Designing a minibinder against a DUF7661 protein

The target is a DUF7661 domain-containing protein from Alcaligenaceae.

Target sequence: MKFDVYGRFALEVLHTTRGWEVYRLTDGKHVRADDIIIPADMAVGDIAAYLDDLLHEISRPGDRIVEL

Starting binder, the first baseline: GVLRPDRGALVIRIPKSEITEEELEELVEEIVREYGVKVKEPQRAAKGRLFYSDENMLLIVVHDYGDEYEVKVRLYRREASQ

Co-folded model of the target and the binder:
């Protein structure tokens, strides 16, 4: 699944045998985002709000994380 | 079980002129004690700290908004499978 982060970049989140893996979409490439850890037992429907909690410092008023 | 957020987040904003970094860490430790989470070795996730127990996970995020800190606290609870 993919998320638009504040209209500025995208994250791809994959459910694997190791849990949730996060990739930044940069310059047409997928780069592992090792600094973003999603608990393996987090419900998929709550991931967007969790990412917003972690990343909110870089948002501007009205910015949202939206599943693509 | 599956982690789901409990209702509401606690949000505290504190001017940097009113708190040191050491005092901010003490506040975080007090919040962990108040929520009753048993594990003291948090997993880090960006600016967040994840405190796990058998039943709960506590997320504490400290944001830096220039002239103040924002401490956001969100409790997640494990729900039994349906």
């Amino acid at each position: 699944m993919k998320f638009d982060v504040y209209g500025r970049f995208a994250l791809e989140v994959l459910h694997t045998t190791r849990g949730w893996e996060v990739y930044r979409l940069t310059d047409g490439k997928h780069v592992r985002a090792d600094d973003i850890i999603i608990p393996a037992d987090m419900a998929v429907g709550d991931i967007a709000a969790y990412l917003d909690d972690l990343l909110h410092e870089i948002s501007r008023p009205g910015d949202r994380i939206v599943e693509l | 079980g599956v982690l789901r957020p409990d209702r509401g987040a606690l949000v505290i904003r504190i001017p940097k002129s009113e708190i040191t970094e050491e005092e901010l860490e003490e506040l975080v430790e007090e919040i962990v004690r108040e929520y009753g989470v048993k594990v003291k070795e948090p997993q880090r996730a960006a600016k967040g700290r994840l405190f796990y127990s058998d039943e709960n996970m506590l997320l504490i995020v400290v944001h830096d908004y220039g002239d103040e800190y924002e401490v956001k606290v969100r409790l997640y609870r494990r729900e039994a499978s349906q």

All structures here are modeled, so every binding effect is a prediction rather than a measurement.

The binder's loop residue Leu3 touches target Asp41 and forms backbone hydrogen bonds with Asp41 and Ala43. Following Leu3Ile, how does predicted binding compare with the baseline? Result: It is comparable. Isoleucine reaches target Pro39 and Met42 but loses the Ala43 bond, apparently an even trade.

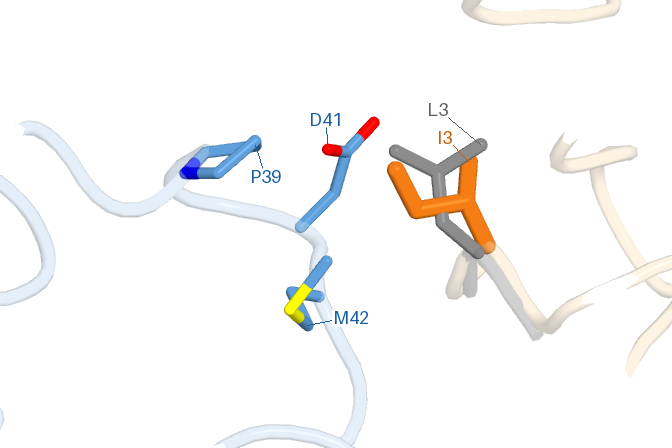
Leu3Ile near target Pro39, Asp41 and Met42, with the old side chain gray, the new orange and target residues blue. Dashes in these pictures mark polar contacts in a single prediction; only those that persist from model to model count as bonds in the text.

Binder Asp64 grazes target Glu57, Lys72 forms a salt bridge with Asp53, and Tyr76 rests on Met42. Is Asp64Asn+Lys72Leu+Tyr76Lys likely to gain or lose affinity? Result: It is predicted to lose a great deal. No reliable binding arrangement emerges, and the mutations' effects cannot be separated.

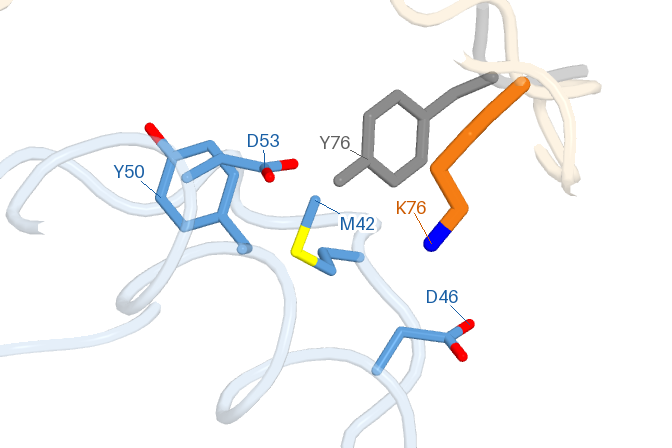
Tyr76Lys overlaid on the baseline pose, with target Met42, Asp46, Tyr50 and Asp53.

Binder Leu3 adjoins target Asp41, Leu59 lies against Tyr50 and Asp53, and Arg74 pairs with Asp53. What does Leu3Ile+Leu59Ala+Arg74Tyr do to predicted affinity? Result: It lowers it sharply. The model finds no convincing complex. Leu3Ile alone is tolerated, so suspicion falls on the lost bulk at 59, the lost charge at 74, or both.

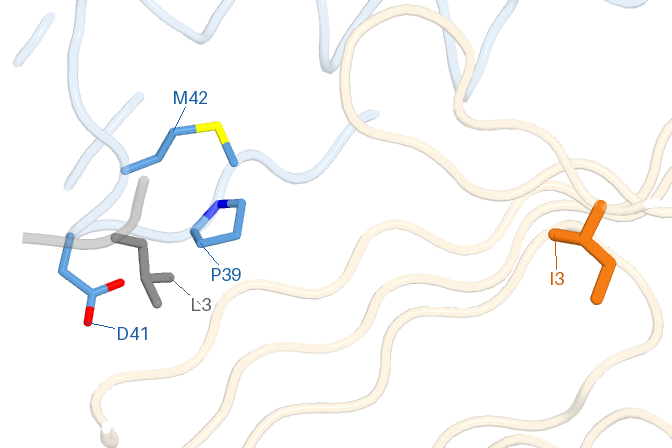
Leu3Ile overlaid on the baseline pose, with target Pro39, Asp41 and Met42.

Binder Gly1 and Leu3 sit by target Asp41, while Val61 brushes Asp53 and Leu54. Is the target predicted to be bound less tightly after Gly1Arg+Leu3Phe+Val61Glu? Result: Yes, far less tightly. The binder's placement is uncertain. A glutamate beside target Asp53 may be repelled, though it is not tested alone.

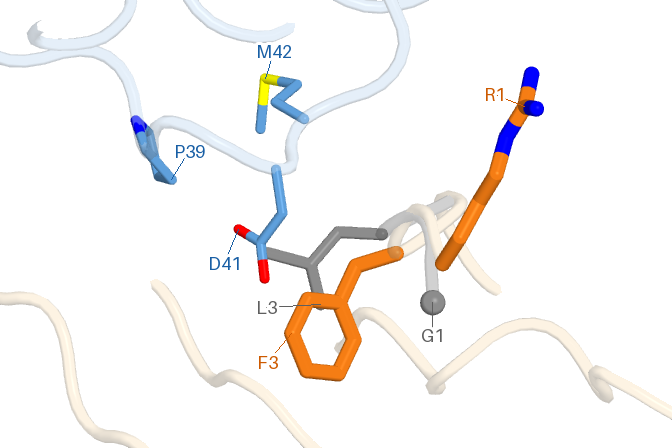
Leu3Phe and Gly1Arg overlaid on the baseline pose, with target Pro39, Asp41 and Met42.

Binder Pro5 touches target Asp46, Met57 touches Pro39, and Lys72 pairs with Asp53. What impact does Pro5Ala+Met57Leu+Lys72Phe have on predicted binding strength? Result: It is essentially unaffected. Ala5 recedes, Leu57 keeps its contact, and Phe72 lies against target Asp53 and His56, perhaps compensating for the lost salt bridge.

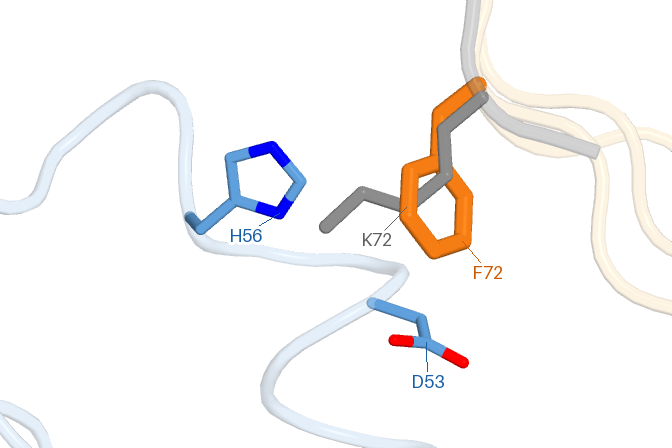
Lys72Phe beside target Asp53 and His56.

Binder Arg44 skims target Ile37, Asp64 skims Glu57, and Tyr65 leans on Glu57. True or false: Arg44Phe+Asp64Gly+Tyr65Phe would outperform the baseline. Result: False, they are predicted to tie. Phe44 stays peripheral, Gly64's backbone bonds to target Glu57, and Phe65 touches both His56 and Glu57. The tyrosine hydroxyl seems dispensable here.

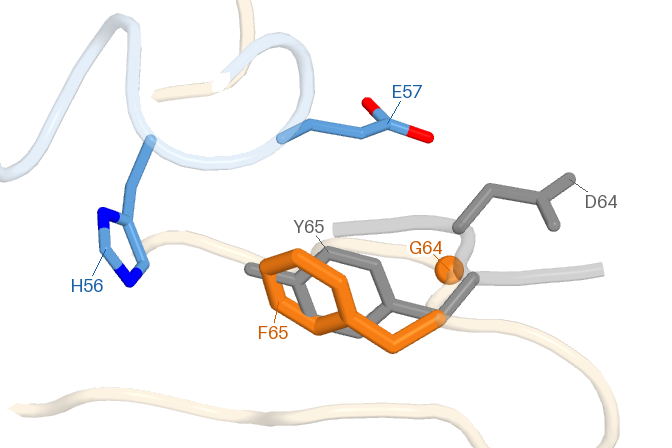
Tyr65Phe and Asp64Gly near target His56 and Glu57.

Binder Ala45, on the third strand, nestles against target Ile37 and Leu54. Following Ala45Ser, how does the binder compare with the baseline? Result: It is predicted to bind better and becomes the baseline. Serine keeps those contacts and hydrogen-bonds to target Tyr50 and the Ile37 backbone. Its small hydroxyl probably satisfies polar partners without crowding them.

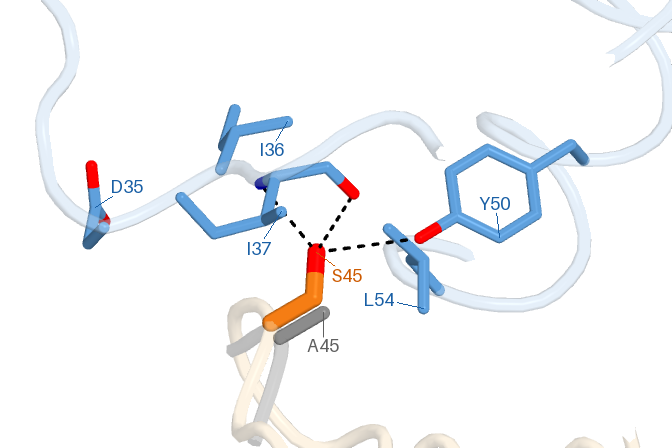
Ala45Ser among target Ile37, Tyr50 and Leu54.

Binder Lys72, on the sixth strand, pairs with target Asp53. Is Lys72Arg likely to gain or lose affinity? Result: Likely neither; predicted affinity holds. Arginine preserves the charge and salt bridge, and its added contact with target His56 brings no clear benefit.

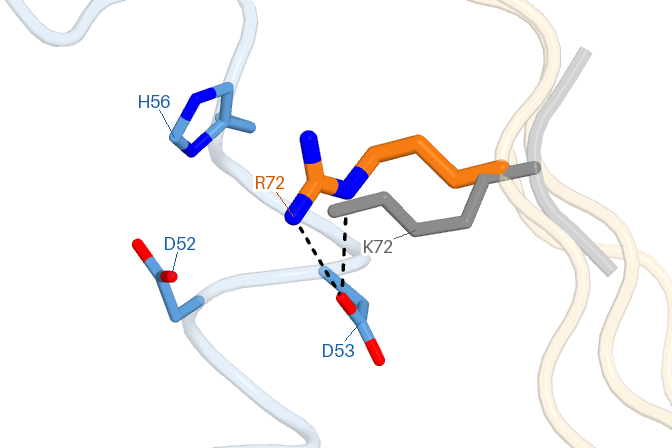
Lys72Arg beside target Asp52, Asp53 and His56.

The binder's loop residue Lys47 forms a salt bridge with target Glu57. What does Lys47Asn do to predicted affinity? Result: Nothing meaningful. Asparagine hydrogen-bonds to the same glutamate, suggesting that a neutral polar partner suffices.

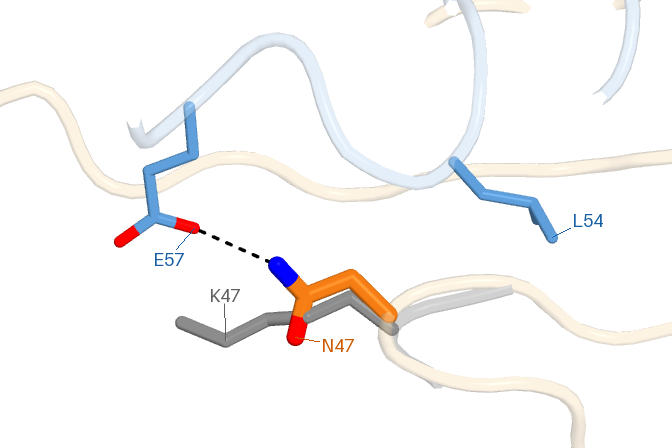
Lys47Asn near target Leu54 and Glu57.

Val2, near the binder's N-terminus, touches target Ala43. Will the target be bound less tightly after Val2Leu? Result: No, about equally tightly in the prediction. Leucine also reaches target Asp41, but extra contact at this edge seems to count for little.

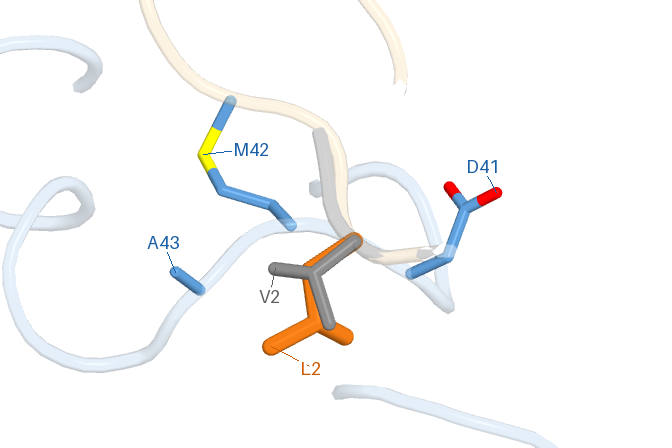
Val2Leu beside target Asp41, Met42 and Ala43.

Binder Tyr52 grazes target Pro39, Glu70 has no consistent partner, and Lys72 pairs with Asp53. How does Tyr52Ile+Glu70Arg+Lys72Arg affect predicted binding strength? Result: It increases, making this design the baseline. Arg72 keeps the salt bridge and hydrogen-bonds to target His56, while Ile52 and Arg70 make no lasting target contact. Since Lys72Arg alone ties, the other mutations probably contribute, perhaps through a charge better suited to this acidic target.

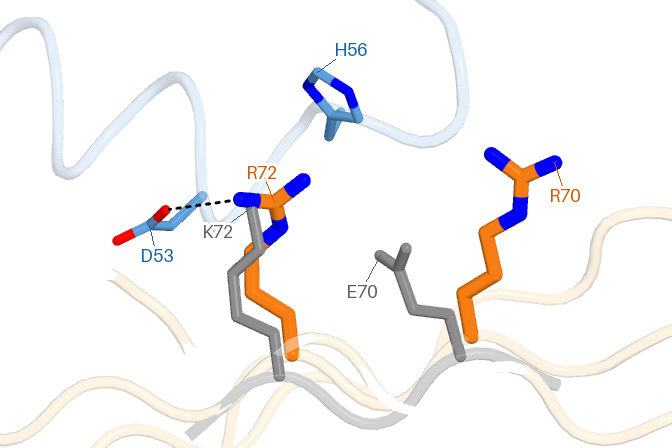
Lys72Arg and Glu70Arg with target Asp53 and His56.

Binder Leu3 contacts target Pro39, Asp41 and Ala43, Gly48 brushes Leu54, and Leu50 rests on Pro39 and Tyr50. True or false: Leu3Lys+Gly48Ile+Leu50Trp would outperform the baseline. Result: False, it is predicted to underperform badly. Lys3 disengages, Ile48 presses on target Leu54, and Trp50 keeps leucine's partners. The binder shifts and its Arg4 loses target Asp46, possibly because of the added bulk.

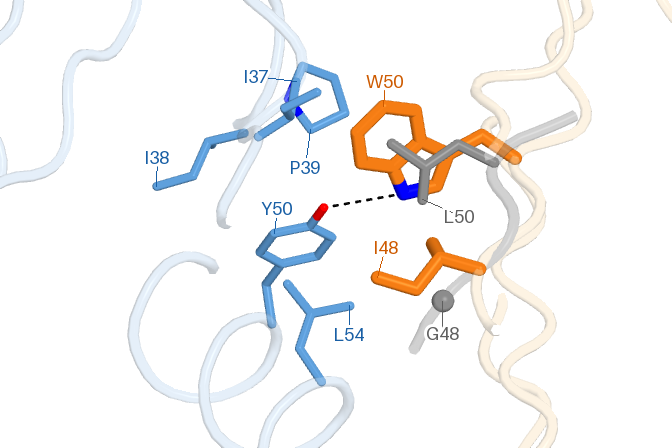
Leu50Trp and Gly48Ile near target Ile37, Pro39, Tyr50 and Leu54.

The binder's loop residue Ala46 bonds backbone to backbone with target Asp35. Following Ala46Thr, how does predicted binding compare with the baseline? Result: It is comparable. Threonine adds contact with target Asp35 and Ile36 and keeps the bond, which needs no particular side chain.

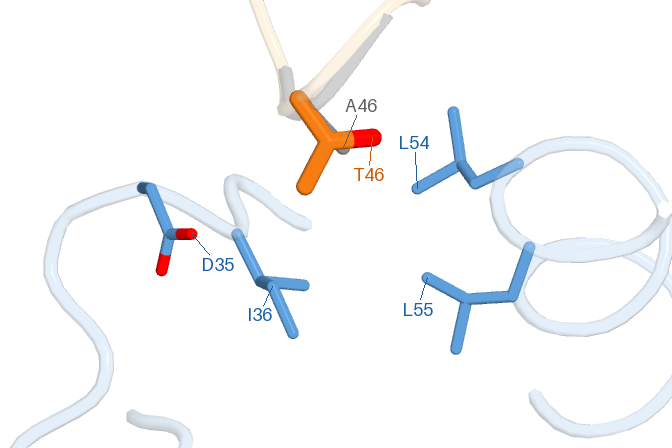
Ala46Thr beside target Asp35 and Ile36.

Binder Ala46 bonds to target Asp35, Leu50 covers Pro39 and Tyr50, and His63 touches His56 and Glu57 while bonding to the Leu54 backbone. Is Ala46Gly+Leu50Val+His63Ala likely to gain or lose affinity? Result: It is predicted to lose affinity. Gly46 keeps its bond, but Val50 hardly reaches its partners and Ala63 retains only target Glu57. Either shortened side chain could be responsible.

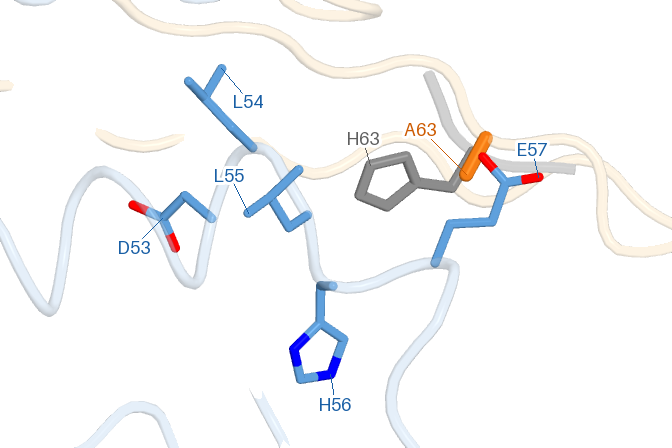
His63Ala near target Leu54, His56 and Glu57.

Binder Ser45 hydrogen-bonds to target Ile37 and Tyr50, Tyr65 contacts His56 and Glu57, and Arg78 pairs with Asp41. What does Ser45Ile+Tyr65Arg+Arg78Tyr do to predicted affinity? Result: It lowers it greatly. Ile45 lacks serine's bonds, Arg65 scarcely meets target Glu57, and Tyr78 trades the salt bridge for a hydrogen bond. These losses may add up.

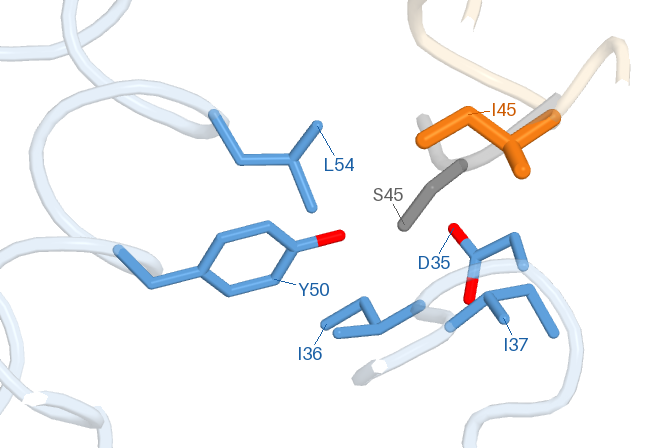
Ser45Ile among target Ile37, Tyr50 and Leu54.

Binder Leu50, on the fourth strand, lies against target Pro39 and Tyr50. Is the target predicted to be bound less tightly after Leu50Val? Result: Yes, less tightly. Valine seems too short to cover this hydrophobic patch, which could also explain the loss with Ala46Gly+Leu50Val+His63Ala.

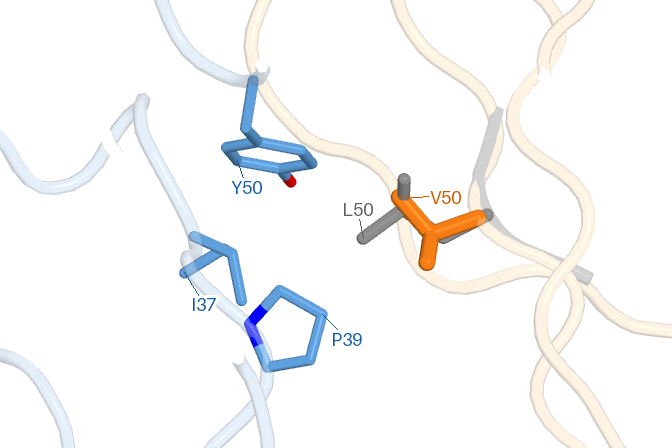
Leu50Val near target Ile37, Pro39 and Tyr50.

Binder Ser45 bonds to target Ile37 and Tyr50, Ala46 bonds to Asp35, and Tyr76 touches Met42. What impact does Ser45Tyr+Ala46Lys+Tyr76Val have on predicted binding strength? Result: It decreases steeply. The binder moves, the hydrogen bonds at 45 and 46 disappear, and Val76 meets target Asp46 instead. Tyrosine may be too large for serine's niche.

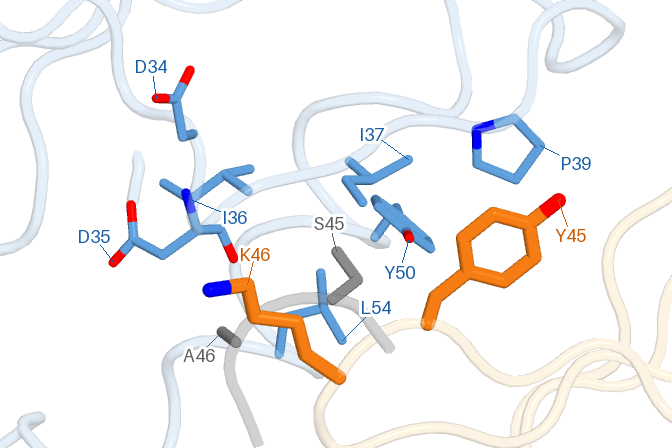
Ser45Tyr and Ala46Lys near target Asp35, Ile37, Tyr50 and Leu54.

Binder Leu3 contacts target Pro39, Asp41 and Ala43, Arg4 pairs with Asp46, and Tyr76 touches Met42. True or false: Leu3Phe+Arg4Val+Tyr76Met would outperform the baseline. Result: True in the prediction, and it becomes the baseline. Phe3 and Val4 leave the interface, while Met76 spans target Met42 and Asp46. Binder Arg7 gains a salt bridge with target Asp52 and a bond to the Asp63 backbone, despite approaching the like-charged Arg64. The rearrangement may explain the gain, but no single mutation can be credited.

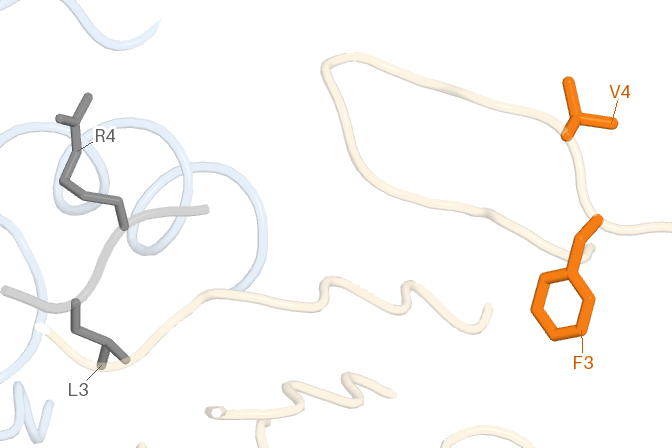
Leu3Phe and Arg4Val with the old binder overlaid on the new pose, and no target residue close enough to show.

Binder Asp6 brushes target His56, Tyr65 leans on Glu57, and Arg78 pairs with Asp41. Following Asp6Glu+Tyr65Gln+Arg78Glu, how does the binder compare with the baseline? Result: It is predicted to bind far worse, so the baseline stands. No dependable complex is found. Reversing the charge opposite target Asp41 is a plausible cause, though losing the ring at 65 may contribute.

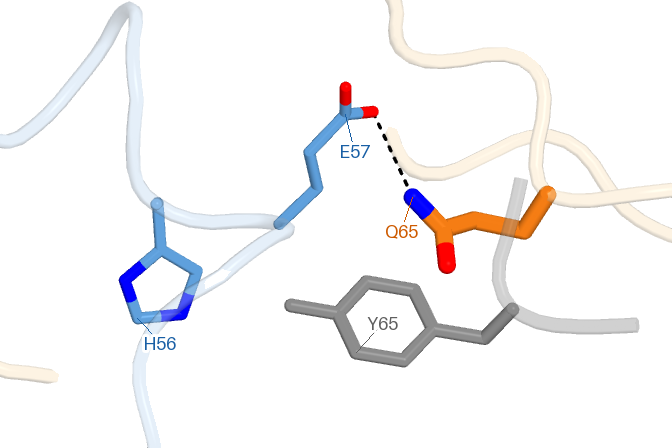
Tyr65Gln with target His56 and Glu57.

The best design carries Leu3Phe+Arg4Val+Ala45Ser+Tyr52Ile+Glu70Arg+Lys72Arg+Tyr76Met. It has a confidently modeled interface and is predicted to bind far better than the starting binder.

Final sequence: GVFVPDRGALVIRIPKSEITEEELEELVEEIVREYGVKVKEPQRSAKGRLFISDENMLLIVVHDYGDEYRVRVRLMRREASQ

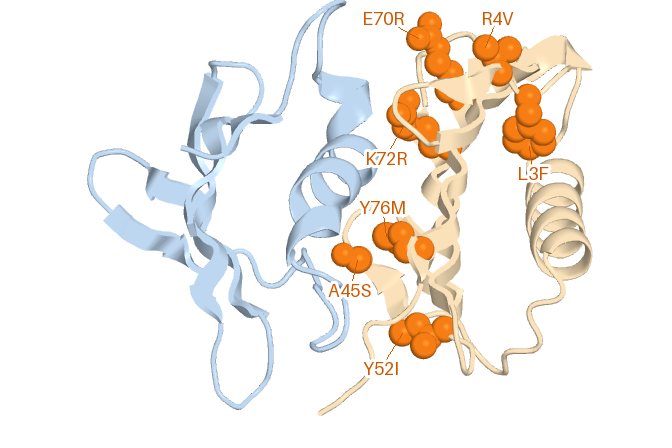
The final complex, with the target pale blue, the binder pale orange and the mutated side chains as orange spheres.

For this target, the predictions favor a small hydroxyl at binder position 45, bonding to target Ile37 and Tyr50, and a leucine-sized hydrophobe at 50, covering Pro39 and Tyr50. Single mutations support both choices. Binder Met57, Leu59, Val61 and Met76 extend the nonpolar contact, and the backbone at 46 holds target Asp35.

Around this core, the favored design meets target acids with positive side chains: Arg7 at Asp52, Arg72 and Arg74 at Asp53, and Arg78 at Asp41. Binder His63, Tyr65 and Lys47 address target Glu57, although 47 accepts asparagine, and 65 and 72 each tolerate phenylalanine in combination with other mutations. The predictions argue against shortening Leu50 and, less certainly because those mutations come in groups, against bulk at 45, 48 or 50, stripping side chains at 59 and 74, and placing glutamate opposite the target's aspartates.